A phenylalanine near the N terminus of the target, a galectin from jawed vertebrates, gives this site an aromatic landmark. It lies on a β-strand, and the target's C-terminal strand supplies most of the rest of the site.

Target sequence: MPKQKNFELHSLDLTPGSTIKIKGKVLDDASRFSLNLGRDLEDLALHFTPRFDDGIDGCVIVCNSKCCGSWEAEHRDKNFPFSTGTEVKLTIEFKGDVFTIKLPNGHEVEFPNRHSFEKISYLNVSGDFEVTSIKFD

Starting binder, an 85-residue miniprotein: MKRSITLTFTEDGGLDAVVRISDGGEIVSEEEQNLGKDPDKIINFFLENRFTASQFEAVLSYLGFSEEEVEEYKEEYEELLEELR

A model of the two together, with the target as the first chain:
Amino acid sequence: MPKQKNFELHSLDLTPGSTIKIKGKVLDDASRFSLNLGRDLEDLALHFTPRFDDGIDGCVIVCNSKCCGSWEAEHRDKNFPFSTGTEVKLTIEFKGDVFTIKLPNGHEVEFPNRHSFEKISYLNVSGDFEVTSIKFD
Amino acid sequence: MKRSITLTFTEDGGLDAVVRISDGGEIVSEEEQNLGKDPDKIINFFLENRFTASQFEAVLSYLGFSEEEVEEYKEEYEELLEELR
Repeated sequence: MPKQKNFELHSLDLTPGSTIKIKGKVLDDASRFSLNLGRDLEDLALHFTPRFDDGIDGCVIVCNSKCCGSWEAEHRDKNFPFSTGTEVKLTIEFKGDVFTIKLPNGHEVEFPNRHSFEKISYLNVSGDFEVTSIKFD
Repeated sequence: MKRSITLTFTEDGGLDAVVRISDGGEIVSEEEQNLGKDPDKIINFFLENRFTASQFEAVLSYLGFSEEEVEEYKEEYEELLEELR
């Protein structure tokens, strides 16, 4: 039986000041994984995706938003503190105007709340990442 | 007062849950429950903490319950939620 790689929650009540902490294992042969926050798969306030084998940048963190099923402008960060086969902890804070994602090495990625979500009701963790723990405030 | 819930998918394939209540950065209470893969314990914990049926379904699926098992437990969960109204 294959292990499930996607973890998807609806009906969350993440409001400004809320934090989510996720621990998990990057798979041994990982190509990419993503953490998504928004309203649903068609409307994402934050798409955060470390890519190990990006065709342009190699190892890179790509962040974006999605509106009505359409991806918007990418933000790319080459500060890449991930390794395949390792356990990692991510801390995501919704500050209202921005999201901050604290990376394993203490560096933070900041991404604007482009569409002014007042509440985040959807979480998806997918790709080559096995969730071991999730903490909600 | 802030309430946090931590769900941990343990190495043996079960679920561990911690509910923490804090006030001004101080922990007022903290309760850990080892739910394992016991559907009745998971149901009771999720009902107590007001998780939706879809959230309950997602956690059971991630724990590796079959699609048929998840559907049956979700129906039970929905009935129990209705009784709490």

The binder's first strand pairs with the target's C-terminal strand through backbone hydrogen bonds, while its second helix lies against target Phe7 and Leu9. All structures and binding outcomes here come from computation rather than experiment. Each step mutates the parent sequence, meaning the best binder so far.

## Step 1: S4T+T6S+Y62A

On the binder's first strand, Ser4 touches target Asp137 and Thr6 touches target Lys135. On the second helix, Tyr62 rests against target Asn6, Phe7 and Val131 and hydrogen-bonds to the Val131 backbone. The change seems to hurt predicted binding badly, and no reliable complex emerges. Losing the ring is a plausible cause, though the mutations are not separated.

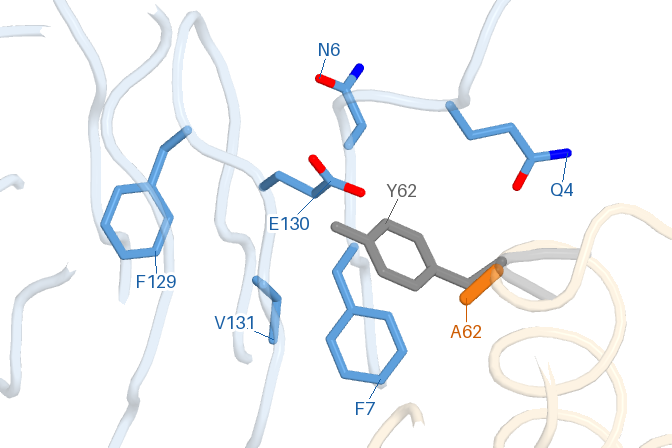
Y62A, overlaid on the parent's pose near target Asn6, Phe7 and Val131, with the old side chain gray, the new one orange and target residues blue. Each close-up shows one of several predicted models, with close polar atoms joined by dashes; some don't hold up in repeat predictions, and the text doesn't count them.

## Step 2: Q55N

Binder Gln55, on the second helix, touches target Leu9 and hydrogen-bonds to the backbone of target His10 and Ser11. Predicted binding moves downward. Asparagine keeps the Leu9 and His10 contacts but loses Ser11, probably because it is one methylene shorter.

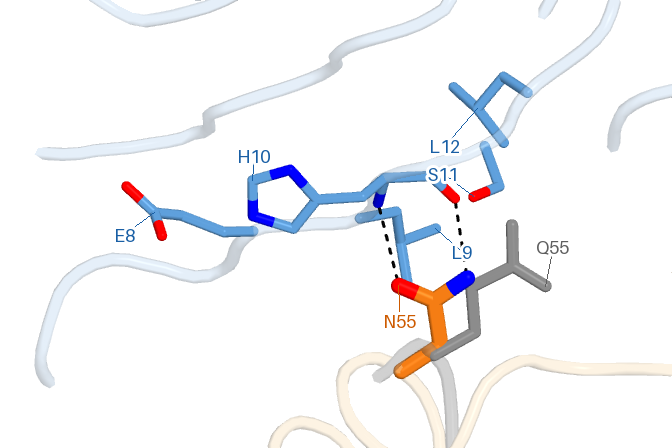
Q55N beside target Leu9, His10 and Ser11.

## Step 3: T6Y+Q55Y

Tyrosines replace binder Thr6, beside target Lys135, and Gln55, with its bonds to the target backbone. When they enter the parent sequence, predicted binding declines sharply. Tyr6 hydrogen-bonds to Lys135 and Tyr55 meets target Leu9 and Phe136, but the His10 and Ser11 bonds from position 55 vanish, as does the strand bond from binder Ile5 to Phe136. The added bulk may pry the strands apart.

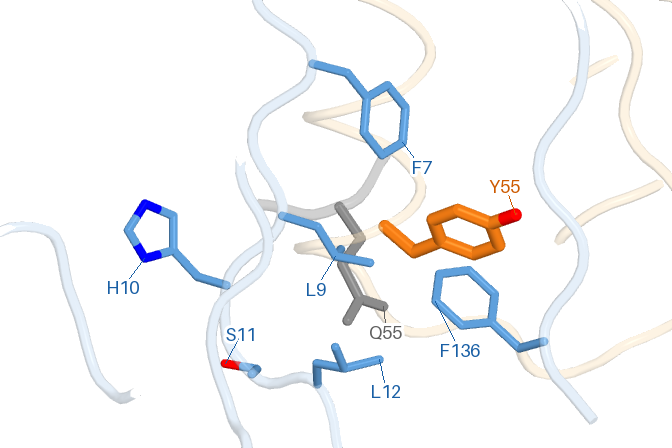
Q55Y among target Leu9, His10, Ser11 and Phe136.

## Step 4: T10Q

Binder Thr10, on the first strand, has no lasting contact with the target. The prediction suggests little effect on affinity. Glutamine finds no partner either, and the parent sequence is retained.

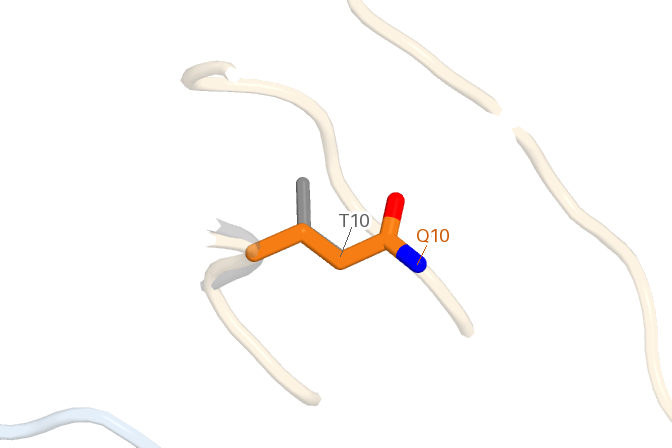
T10Q, with no target residue near enough to show.

## Step 5: L7D

Binder Leu7 pairs, backbone to backbone, with target Ile134. The mutation is predicted to be strongly destabilizing for binding, leaving no trustworthy pose. Aspartate is a poor strand former, and its charge is probably costly beside a hydrophobic residue.

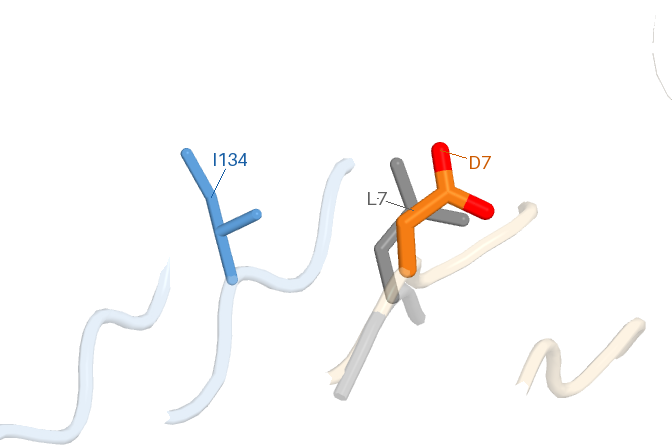
L7D, overlaid on the parent's pose beside target Ile134.

## Step 6: S4L+S61F

Binder Ser4 touches target Asp137, while Ser61, on the second helix, makes no steady contact. The pair seems to hurt considerably in the model. Leu4 reaches target Lys135 as well as Asp137, and Phe61 finds no partner. The contacts do not explain the loss, although both greasy side chains may be left in polar surroundings.

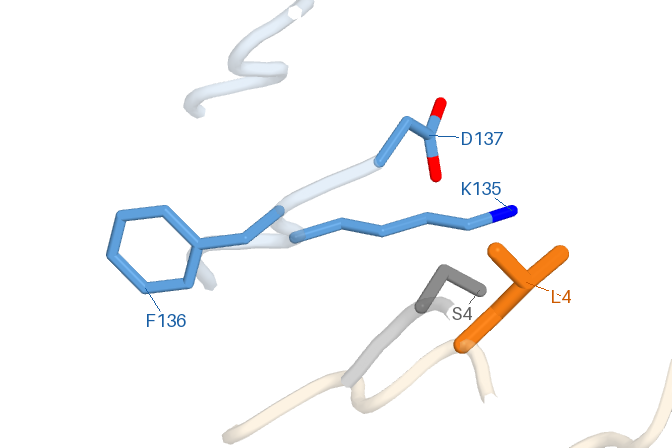
S4L beside target Lys135, Phe136 and Asp137.

## Step 7: T6S+G25P+Y62A

Binder Thr6 touches target Lys135, Gly25 sits in a loop without target contacts, and Tyr62 covers target Phe7 and Val131. Predicted binding heads steeply downward, with no dependable pose. The result resembles step 1, which casts suspicion on the shared T6S and Y62A.

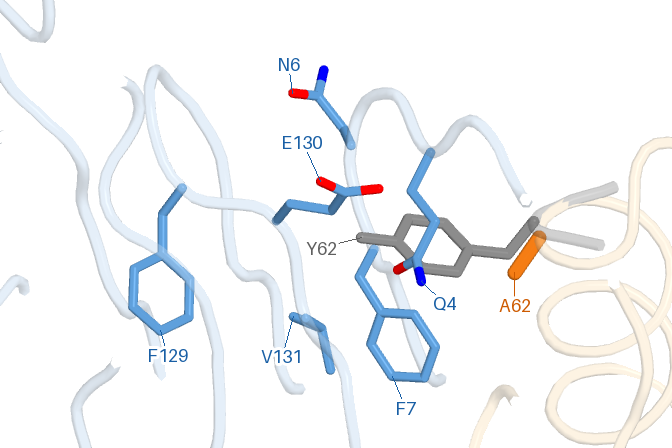
Y62A near target Asn6, Phe7 and Val131.

## Step 8: Y62T

Binder Tyr62, with its ring contacts and its bond to target Val131, now changes alone. With threonine in the parent sequence, predicted binding falls heavily and the complex can no longer be placed with confidence. Threonine has a hydroxyl but presumably lacks the reach and surface to replace tyrosine.

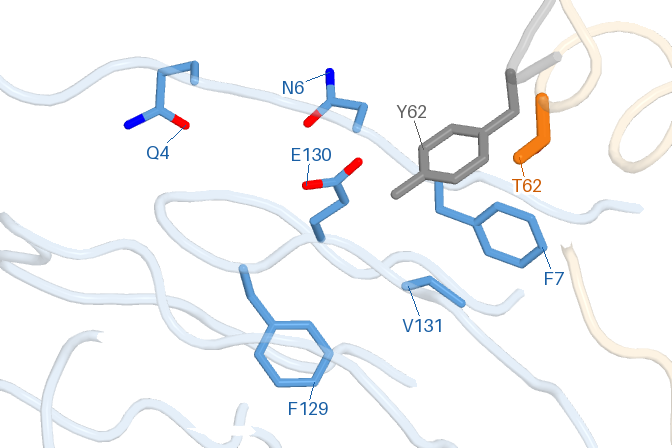
Y62T near target Asn6, Phe7 and Val131.

## Step 9: I5V+L7A+G64K

Binder Ile5 and Leu7 pair with target Phe136 and Ile134, while Gly64 lies in a loop, out of contact. The model points to a large affinity loss. Both backbone bonds survive, but the pose shifts, and binder residues 4 and 6 leave target Asp137 and Lys135. Smaller side chains may support the strand poorly, or the loop may need its glycine.

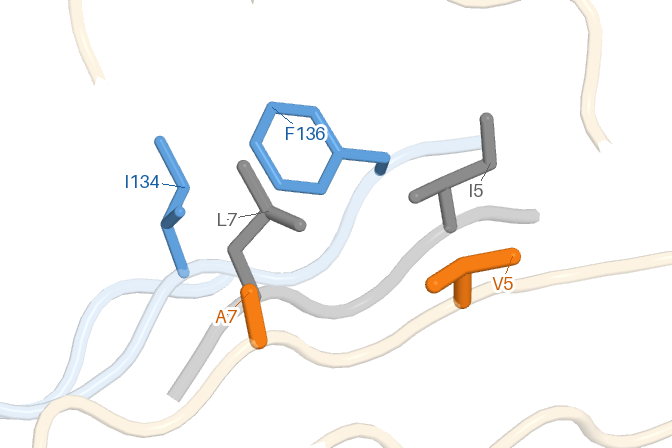
L7A and I5V opposite target Ile134 and Phe136.

## Step 10: R50D+Q55N+A58G

Binder Arg50 sits in a loop without steady contacts. On the second helix, Gln55 bonds to target His10 and Ser11, and Ala58 grazes target Phe7, Glu8 and Leu9. The combination is predicted to be stabilizing for binding and becomes the parent sequence.

Asn55 keeps only the His10 bond, and Asp50 has no partner. However, binder Leu7 now packs against target Ile134, Ser54 meets target His10, and Ser61 forms a backbone hydrogen bond with target Lys5. Glycine may let the helix settle closer. Since Q55N alone was unfavorable, the gain probably depends on one or both of its companions.

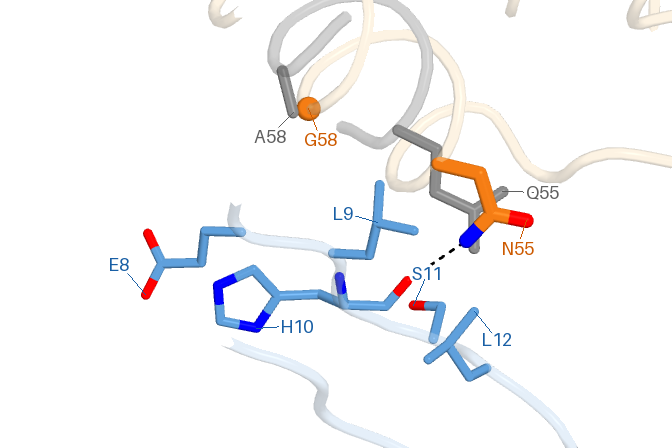
Q55N and A58G along target Glu8, Leu9 and His10.

## Step 11: S61K

Binder Ser61 now has that backbone hydrogen bond with target Lys5. The change seems to help predicted binding and is carried forward. Lys61 holds no steady target contact, so the contacts offer no explanation. Lysine's greater helix propensity may contribute.

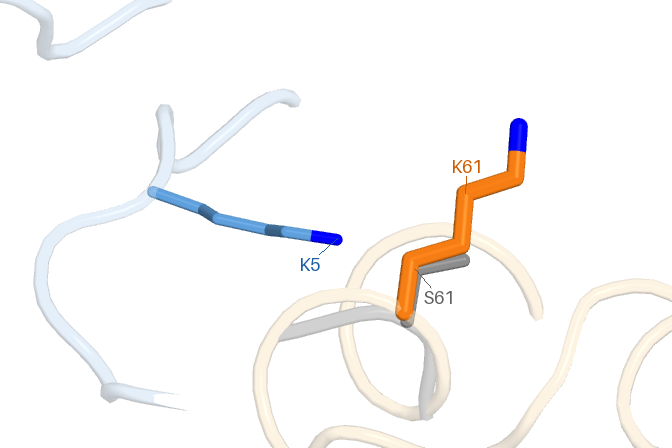
S61K near target Lys5.

## Step 12: T6Y+N55L

Binder Thr6 touches target Lys135, and Asn55 bonds to the target His10 backbone. Computed binding turns sharply downward. Tyr6 again hydrogen-bonds to Lys135, while Leu55 touches target Leu9 but cannot bond to His10, and binder Leu7 loses its packing on target Ile134. As in step 3, either the bulk at position 6 or the missing amide at 55 could be responsible.

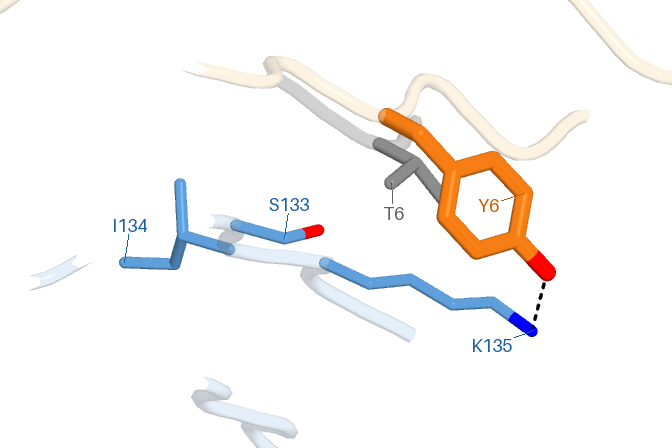
T6Y beside target Ser133, Ile134 and Lys135.

## Step 13: I5R+L81E

Binder Ile5 pairs with target Phe136, and Leu81, on the third helix, has no target contact. When both are mutated, predicted binding improves, giving a new parent sequence. Arg5 preserves the backbone bond, and Glu81 remains out of contact. Binder Ser4 now also touches target Lys135, and Phe51 meets Phe136. The benefit may come from this reseating, but neither mutation can be credited alone.

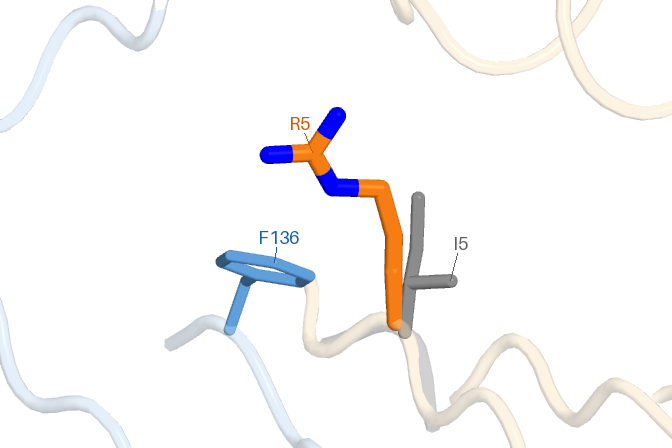
I5R opposite target Phe136.

## Step 14: T6I

Binder Thr6 lies against target Lys135. The prediction indicates an affinity loss. Isoleucine keeps that contact, and binder Lys2 gains a salt bridge to target Asp137. However, binder Ser4, Phe9 and Phe51 lose packing against target Lys135, Thr132 and Phe136, respectively. The larger side chain may nudge the strand out of its fit.

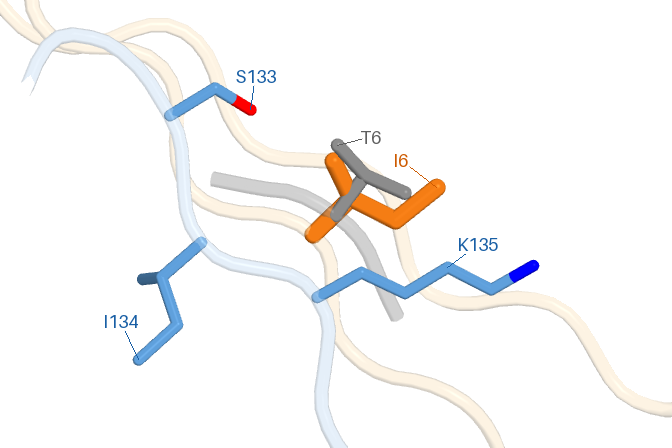
T6I beside target Ser133, Ile134 and Lys135.

## Step 15: S4N+Y62W

Binder Ser4 touches target Lys135 and Asp137, and Tyr62 now contacts target Lys5 alongside Asn6, Phe7 and Val131. The pair is predicted to be markedly destabilizing for binding. Trp62 retains those contacts and adds target Glu130, but Asn4 loses Asp137 and binder Phe51 leaves target Phe136. The larger ring may displace the binder, though S4N could also be the cause.

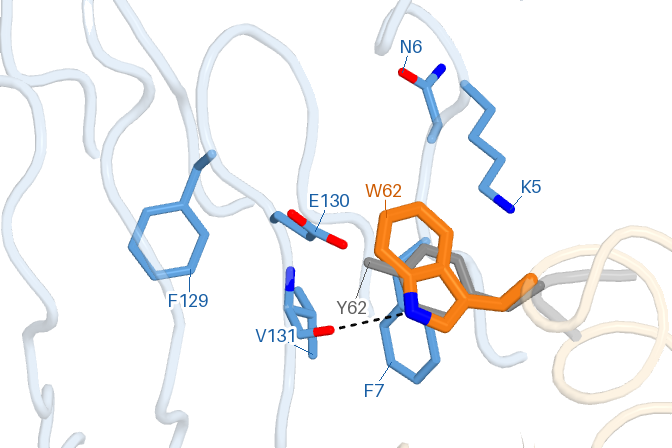
Y62W among target Lys5, Phe7, Glu130 and Val131.

## Step 16: T6Q+Y62I

Binder Thr6 touches target Lys135, and Tyr62 hydrogen-bonds with target Lys5 and Val131. The change seems to hurt predicted binding severely. Gln6 adds a bond to target Ser133, but Ile62 touches only target Gln4 and Phe7, losing both bonds, and binder Phe9 leaves Val131. Hydrophobicity alone appears insufficient at position 62.

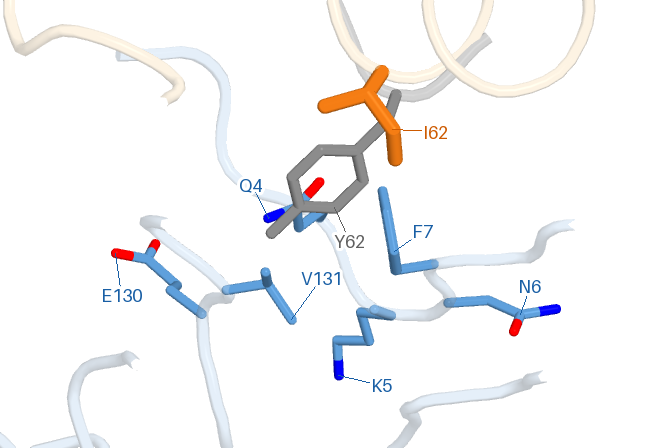
Y62I near target Gln4, Phe7 and Val131.

## Step 17: R5E+V59S+L63F

Binder Arg5 pairs with target Phe136. On the second helix, Val59 and Leu63 only brush target Leu9 and Lys5, respectively. Predicted binding drops far below the parent's, and no credible pose remains. The charge reversal or disturbed packing around the helix could be responsible.

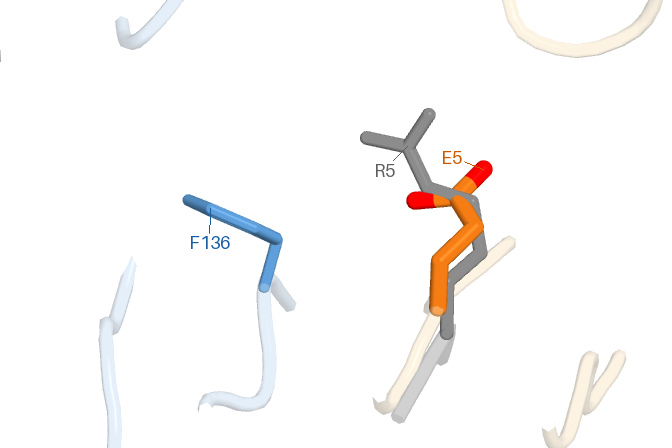
R5E opposite target Phe136.

## What the target wants

The best design is the one from step 13. It carries I5R+R50D+Q55N+A58G+S61K+L81E, has a confidently modelled interface, and is predicted to bind far better than the starting binder.

Final sequence: MKRSRTLTFTEDGGLDAVVRISDGGEIVSEEEQNLGKDPDKIINFFLENDFTASNFEGVLKYLGFSEEEVEEYKEEYEELEEELR

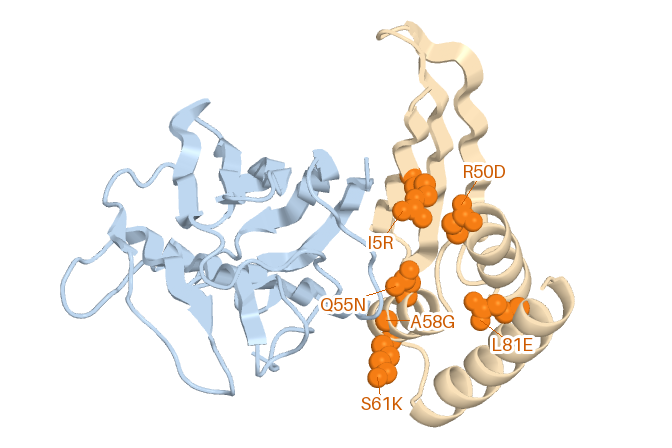
The final complex, with the target pale blue, the binder pale orange and the mutated side chains as orange spheres.

The predictions favor a binder strand whose positions 5, 7 and 9 pair with target Phe136, Ile134 and Thr132. Position 5 accommodates isoleucine or arginine, leucine at 7 packs against Ile134, and phenylalanine at 9 covers target Phe7 and Val131. Small polar residues, Ser4 and Thr6, suit the stretch beside target Lys135 and Asp137.

On the binder's helix, the predictions favor tyrosine at 62, which combines packing on target Phe7 with a bond to the Val131 backbone. They also favor an amide at 55 for the target His10 backbone, with asparagine succeeding when accompanied by Asp50 and Gly58. Lysine is preferred to serine at 61, and binder Phe51 adds packing on target Phe136.

The model disfavors aspartate at 7, and every variant that replaces Tyr62, enlarges position 4 or 6, or removes the amide at 55 fares worse, although many of these carry other mutations. An extra contact is a poor guide when it comes at the expense of the existing fit.